Q: The target is the Holliday junction resolvase RecU from Lactobacillales.

Target sequence: MVIRYPNGQSTTYDDGKKQKMQEKLIKPKTYANRGMRFEEAINESNLYYLNRKLAVIHKKPTPIQIVKVDYPRRSAAVIKEAYFREASTTDYNGVYQGQYIDFEAKETQNKTSFTFKNFHPHQIKHMEDCLEQAGLCFVLLWFSSLQRCFFLDSKCLVSQWHLQ

Starting minibinder sequence: MILYPYLNLLDPEFKFANYIMQVVLELLPDAGNDDGEFDLSVDEDDEYYIATVTVKGKTTTYREKKSDFEQ

A: Every structure and outcome here is a computed prediction, not a laboratory measurement.

Q: Binder V42, in the first strand, rests against target L146 and F150. Is V42P predicted to improve on the starting design, our initial reference?

A: No, it is a step backward, and no reliable pose emerges. Proline lacks a backbone NH and restricts the chain's shape, so it probably distorts the strand.

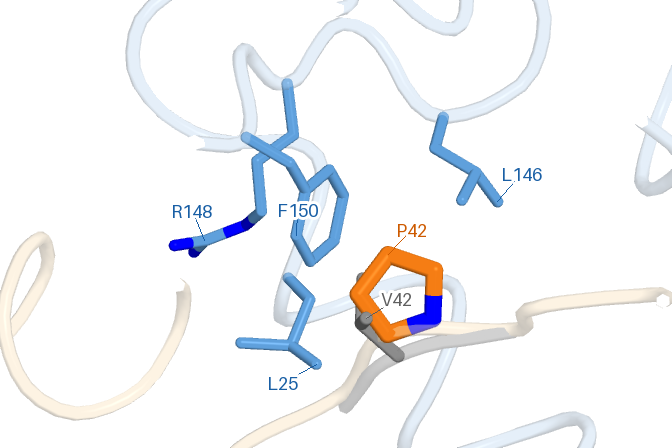
V42P laid onto the earlier pose near target L25, L146, R148 and F150, with the old side chain gray, the new one orange and target residues blue. Only one of the repeated predictions is pictured each time, with dashes for its possible hydrogen bonds; the text follows the consensus of the predictions, so the two can differ.

Q: Binder D34, in a loop, only grazes target K117. Say whether D34I raises predicted binding.

A: It doesn't; it lowers it, and the binder cannot be placed with confidence. So faint a contact hardly explains that. Aspartate may support a turn that the branched, hydrophobic isoleucine cannot.

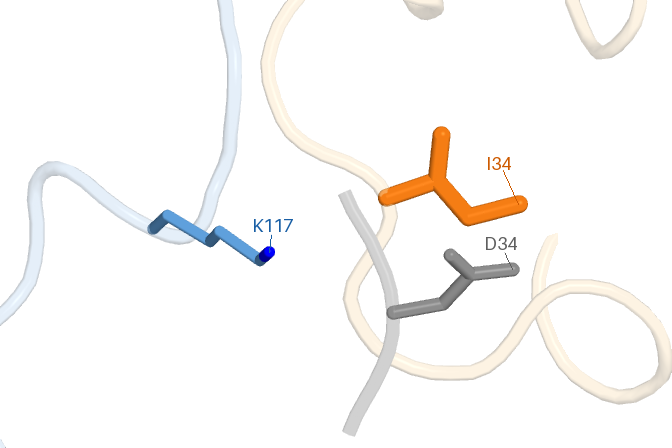
D34I laid onto the earlier pose, beside target K117.

Q: Binder A17, in the first helix, touches target F150. Is A17Q an upgrade over the reference?

A: Yes, it's a predicted upgrade and becomes the reference. Glutamine keeps the F150 contact and hydrogen-bonds to the backbone of target C149. The pose shifts: binder N18 bonds to the backbone of target D153 and binder M21 reaches target L141 and F143, while binder L28 and F38 leave target F116. The longer, polar side chain probably satisfies a backbone group that alanine cannot.

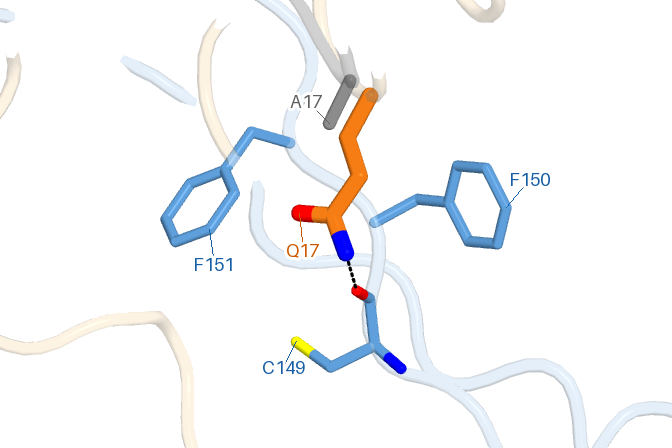
A17Q with target C149, F150 and F151.

Q: Binder Y6, in the N-terminal loop, lies against target Y49. Should I worry about what Y6D does to binding?

A: No, it is predicted to enhance it, and the change is kept. Aspartate has no lasting target contact, but the binder moves so that its I2 meets target Y49 and its Q17 bonds to the backbone of target F151. The benefit may come indirectly from that rearrangement.

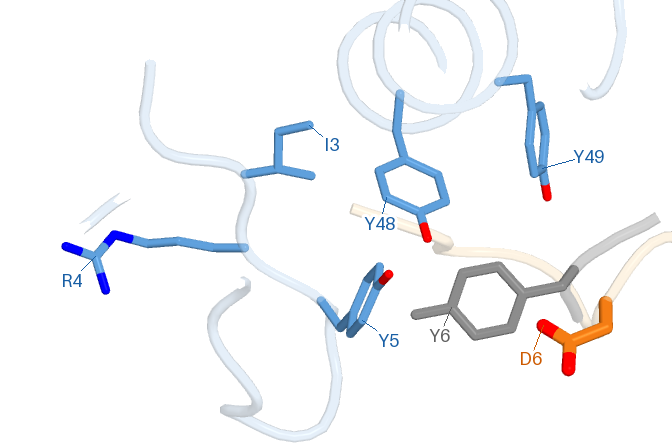
Y6D with target I3, R4, Y5, Y48 and Y49.

Q: In the same loop, binder Y4 contacts target S45, Y49 and L140 and hydrogen-bonds to target N46. Does Y4N make the binder stick better?

A: Yes, predicted binding improves, making this the reference. Binder N4 bonds through its backbone to target Y49. In the shifted pose, binder M1 settles on target S45, Y48 and Y49 as binder I2 leaves Y49. Removing the bulky ring plausibly makes room for the binder's tip along this target helix.

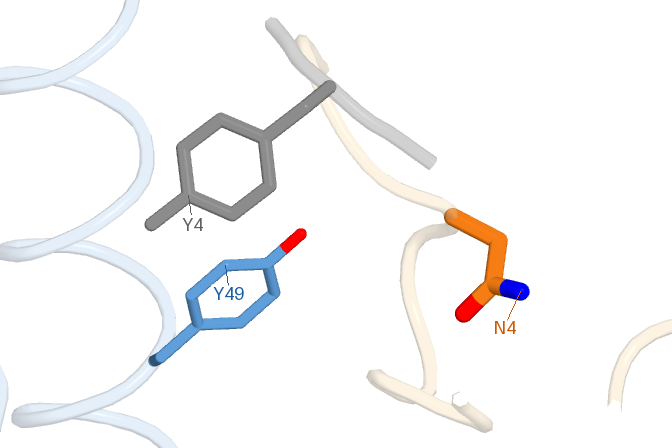
Y4N beside target Y49, with the old binder laid onto the new pose.

Q: Binder F14, in the first helix, leans on target F151. Does F14I leave binding intact?

A: Yes, and it improves it in the prediction, so it carries forward. Isoleucine still meets target F151, now joined by binder N18. Binder I2 gains target S45 and binder L25 gains target F116, though binder L3 loses target Y49. A smaller hydrophobic side chain may let the helix sit more snugly.

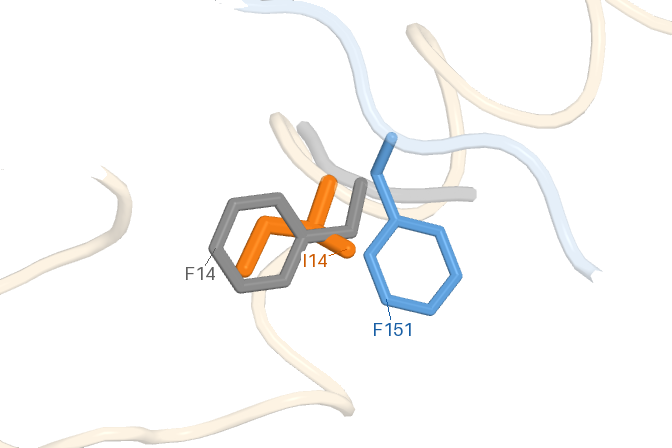
F14I with target F151.

Q: Binder L3, in the N-terminal loop, brushes target Y49, L140 and F151. Is L3M predicted to be an improvement on the reference?

A: No, a step backward. Methionine only skims target S45 and Y49, and the pose shifts, pulling binder M1 off target S45, Y48 and Y49. Leucine's shape may matter for positioning its neighbors.

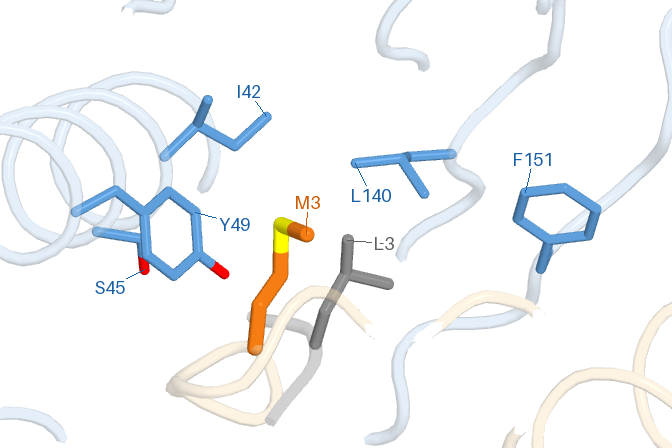
L3M with target I42, S45, Y49, L140 and F151.

Q: Binder Y19, in the first helix, has no consistent contact with the target. Say whether Y19F raises predicted binding.

A: It does, and this variant becomes the reference. Phenylalanine, which simply lacks tyrosine's hydroxyl, makes no consistent contact either, so the interface does not explain the gain.

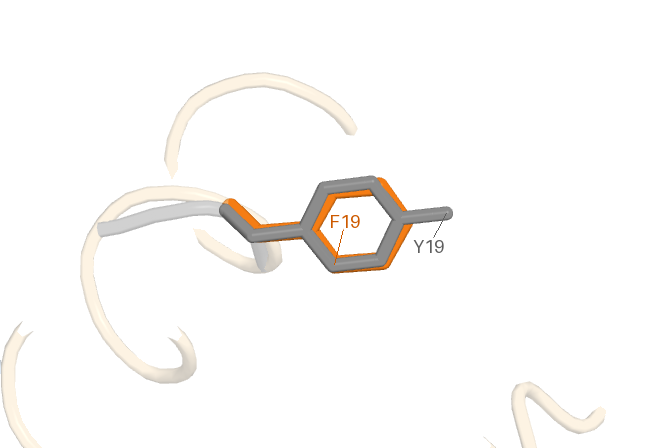
Y19F, with no target residue close enough to be drawn.

Q: Binder M21, in the same helix, nestles among target L141, F143, F150 and L152. Is M21F an upgrade for binding?

A: No, it's a large predicted downgrade. The ring reaches target F114 and keeps L141, F143 and L152, but loses F150. The binder shifts, its M1 leaving target S45 and Y48 and its I2 leaving target A41. This hydrophobic patch seems to accommodate a flexible chain better than a rigid ring.

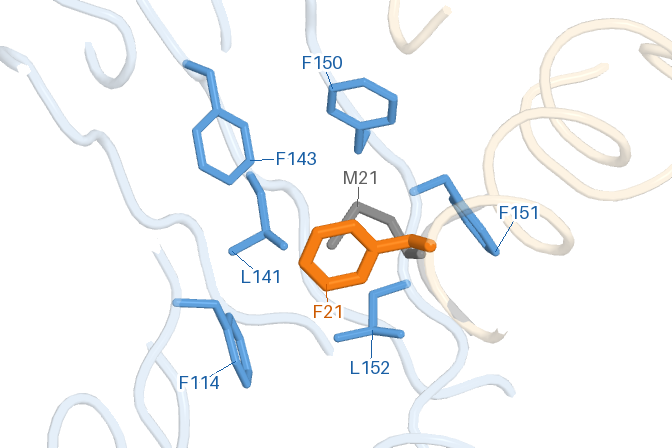
M21F with target F114, L141, F143, F150, F151 and L152.

Q: Binder L7, in the N-terminal loop, sits against target Y49 and Y96, and its backbone bonds to Y96. Is L7Y any cause for concern?

A: Yes, binding is predicted to worsen sharply. Tyrosine finds no stable contact, and the loop rearranges: binder L3 moves onto target Y96 and binder M1 loses target S45 and Y48. The space by the two target tyrosines probably suits a compact, nonpolar side chain.

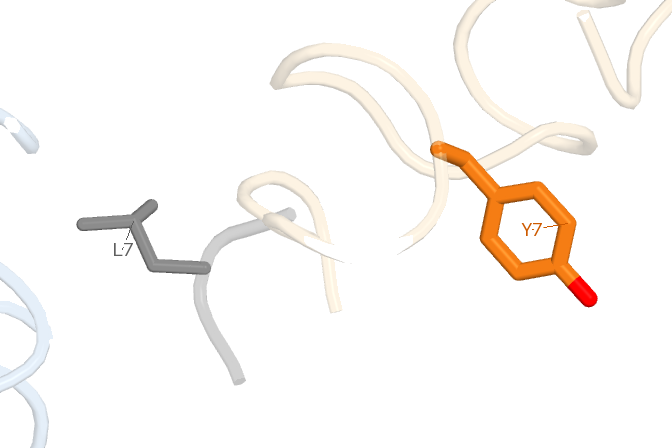
L7Y, with the old binder laid onto the new pose and no target residue close enough to be drawn.

Q: Binder F38, in the loop before the first strand, contacts target T112, S113 and F143, with backbone hydrogen bonding to T112. Does F38P make the binder hold on better?

A: No, it makes predicted binding worse. Proline keeps none of those contacts, and as the pose shifts, binder G36 loses its backbone pairing with target F114. Losing the ring and losing the backbone NH could both contribute; this variant cannot separate them.

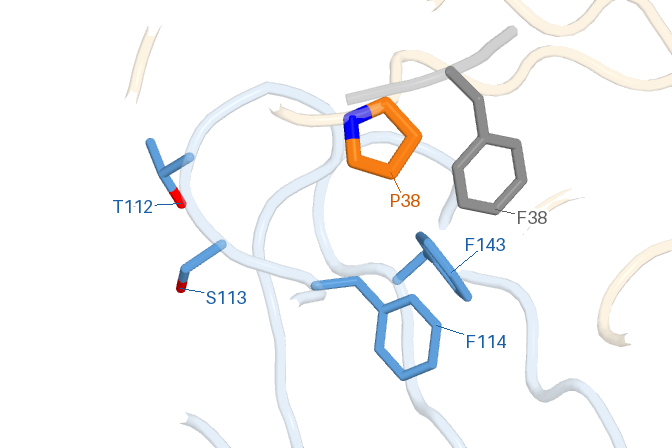
F38P with target T112, S113, F114 and F143.

Q: Back at binder L3, which touches target L140 in the current reference, does L3S leave binding intact?

A: No, it is predicted to impair it. Serine has no persistent contact. Binder P5 takes over target L140, while binder M1 loses target S45 and Y49 and binder I2 loses target I42. Together with L3M, this suggests that leucine's branched bulk keeps the tip aligned.

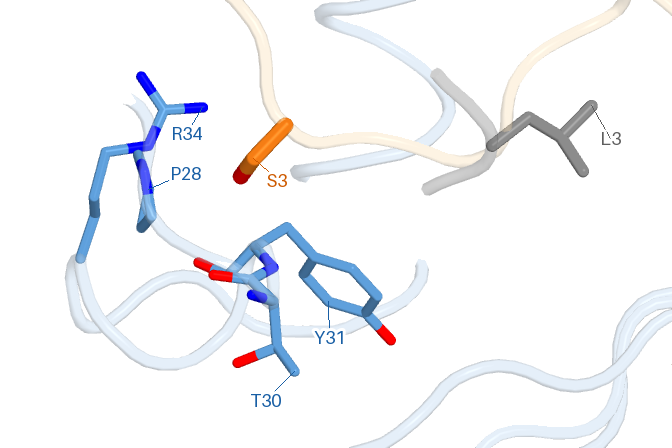
L3S near target P28, T30, Y31 and R34, with the old binder laid onto the new pose.

Q: Binder Q17 hydrogen-bonds to the backbone of target C149 and F151 and lies against target F150 and F151. Would Q17W be a predicted improvement on the reference?

A: No, a long step backward, with no trustworthy pose. Tryptophan is probably too bulky here, and it cannot both donate and accept hydrogen bonds as glutamine's amide does.

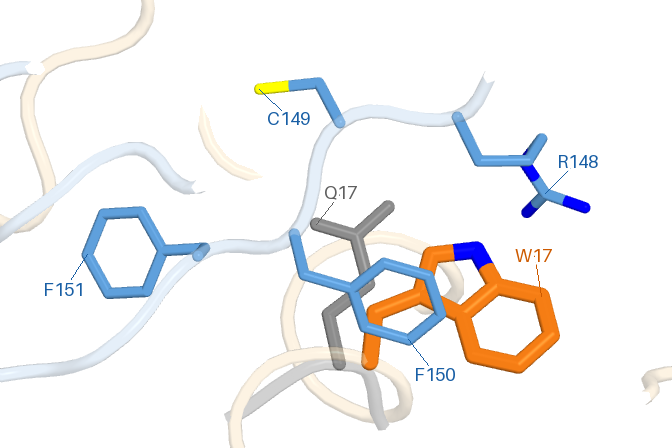
Q17W laid onto the earlier pose, with target R148, C149, F150 and F151.

Q: Binder L7 still rests on target Y49 and Y96. Say whether L7R raises predicted binding.

A: It doesn't; it lowers it greatly. Arginine makes no lasting contact, and the binder moves, its M1 trading target S45 and Y48 for F138. Arginine can stack on aromatic rings, but here, like tyrosine, it appears too large or too polar to replace leucine.

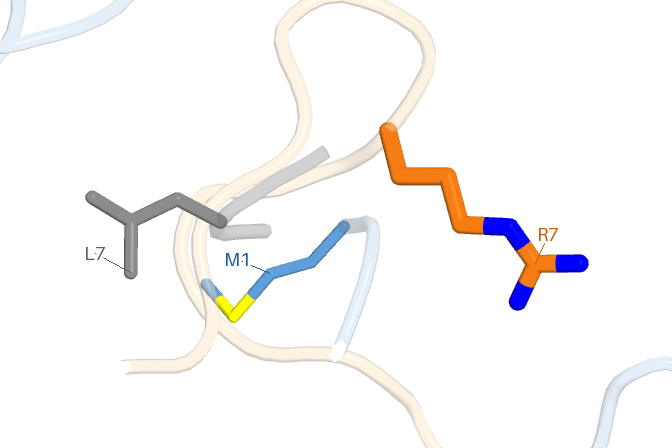
L7R near target M1, with the old binder laid onto the new pose.

Q: Binder Q22, in the first helix, contacts target C156. Is Q22D an upgrade over the reference?

A: No, it's a severe downgrade in predicted binding. Aspartate scarcely reaches C156, and the shifted binder loses the contacts of its M1 with target S45, Y48 and Y49. Shorter reach, added charge and a weaker preference for helices are all possible causes.

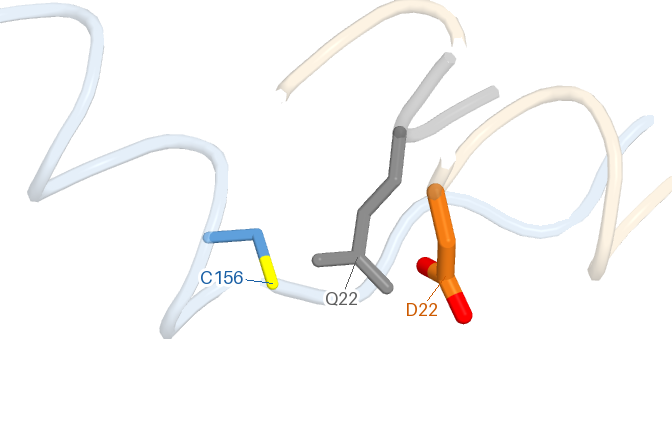
Q22D with target C156.

Q: Binder N18, also in that helix, touches target F151, pairs with it backbone to backbone, and bonds to the backbone of target D153. Should N18A worry me?

A: Yes, binding is predicted to worsen. Alanine only grazes F151, the hydrogen bonds disappear, and binder L3 loses target L140. The amide probably helps fasten the helix to this target strand.

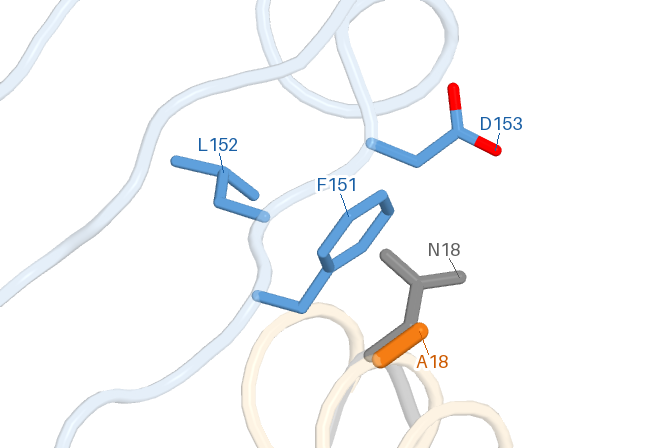
N18A with target F151, L152 and D153.

Q: Binder E26, farther along the helix, makes glancing contact with target Q160. Does E26N make the binder stick better?

A: No, predicted binding stays roughly where it is, and the reference is unchanged. Asparagine does hydrogen-bond to Q160, but a bond at the rim may do little more than replace one to water.

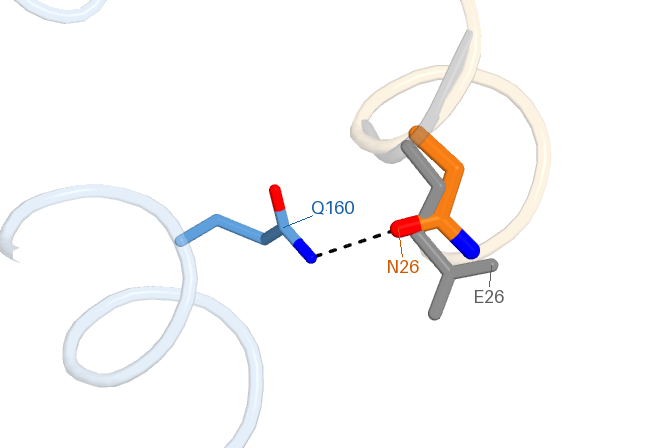
E26N with target Q160.

Q: Binder L40, in the first strand, presses on target L146 and F150. Does L40Y leave binding intact?

A: No, it badly impairs predicted binding. Tyrosine keeps F150 but loses L146. In the altered pose, binder A31 and D35 meet target F116 and T115 respectively, while binder M1 leaves target S45, Y48 and Y49. The larger ring may push the binder out of position.

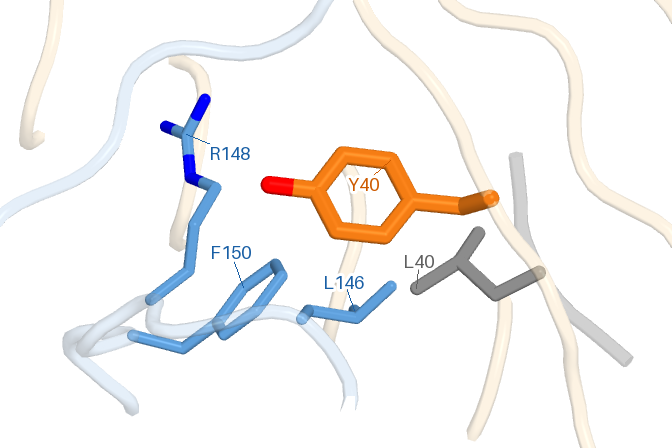
L40Y with target L146, R148 and F150.

Q: Binder Q17 still bonds to the backbone of target C149 and F151 and touches target F150 and F151. Is Q17L predicted to improve on the reference?

A: No, it is a major step backward, with no dependable pose. Leucine is close to glutamine in size but its side chain cannot hydrogen-bond. Alongside alanine and tryptophan, it points to the amide as what matters here, despite the aromatic surroundings.

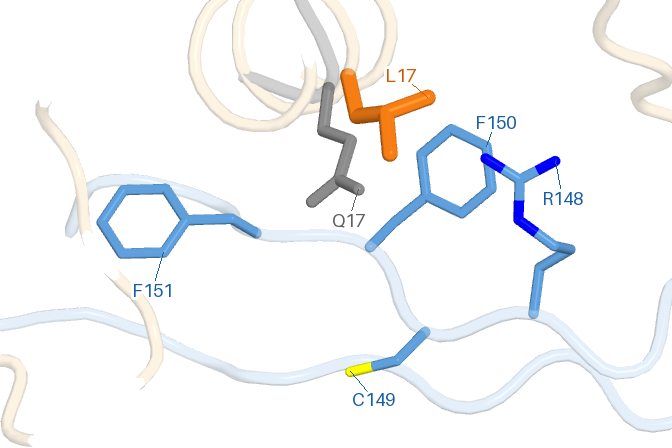
Q17L laid onto the earlier pose, with target R148, C149, F150 and F151.

Q: Which design comes out best overall?

A: The one carrying Y4N+Y6D+F14I+A17Q+Y19F. It is predicted to bind far better than the starting design, and its interface is modelled with confidence.

Final sequence: MILNPDLNLLDPEIKFQNFIMQVVLELLPDAGNDDGEFDLSVDEDDEYYIATVTVKGKTTTYREKKSDFEQ

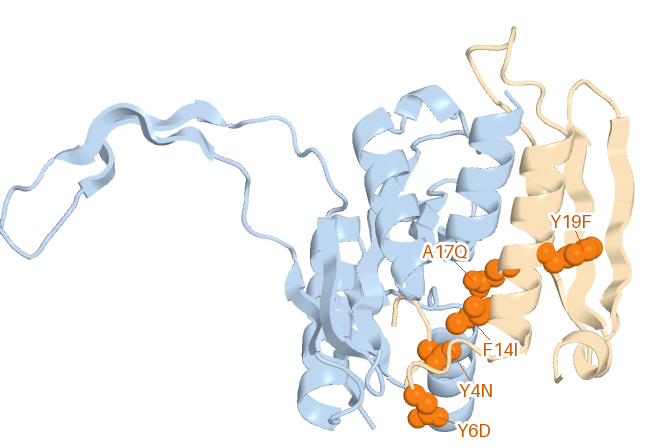
The whole final complex, with the target pale blue, the binder pale orange and the side chains that differ from the start as orange spheres.

Q: What does this target want from a binder?

A: The predictions favor a helix that combines hydrogen bonds to the target's backbone with closely fitted hydrophobic side chains. The amides of binder Q17 and N18 engage the target strand from C149 to D153. Around them, binder I14 covers target F151, flexible binder M21 fits among target L141, F143, F150 and L152, and binder Q22 reaches target C156.

On one flank, they favor leucines at binder positions 3 and 7 and small polar residues over tyrosines at 4 and 6, an arrangement that lays binder M1 and I2 along the target helix bearing S45 and Y49. On the other, binder G36 and F38 pair with the backbone of target F114 and T112, while aliphatic binder L40 and V42 cover target F150. Binder F19 and D34 are also preferred, for reasons the contacts leave open.

The predictions disfavor proline at binder positions 38 and 42, aromatic rings at 7, 17, 21 and 40, arginine at 7, aspartate at 22, and any of the tested replacements for the amides at 17 and 18.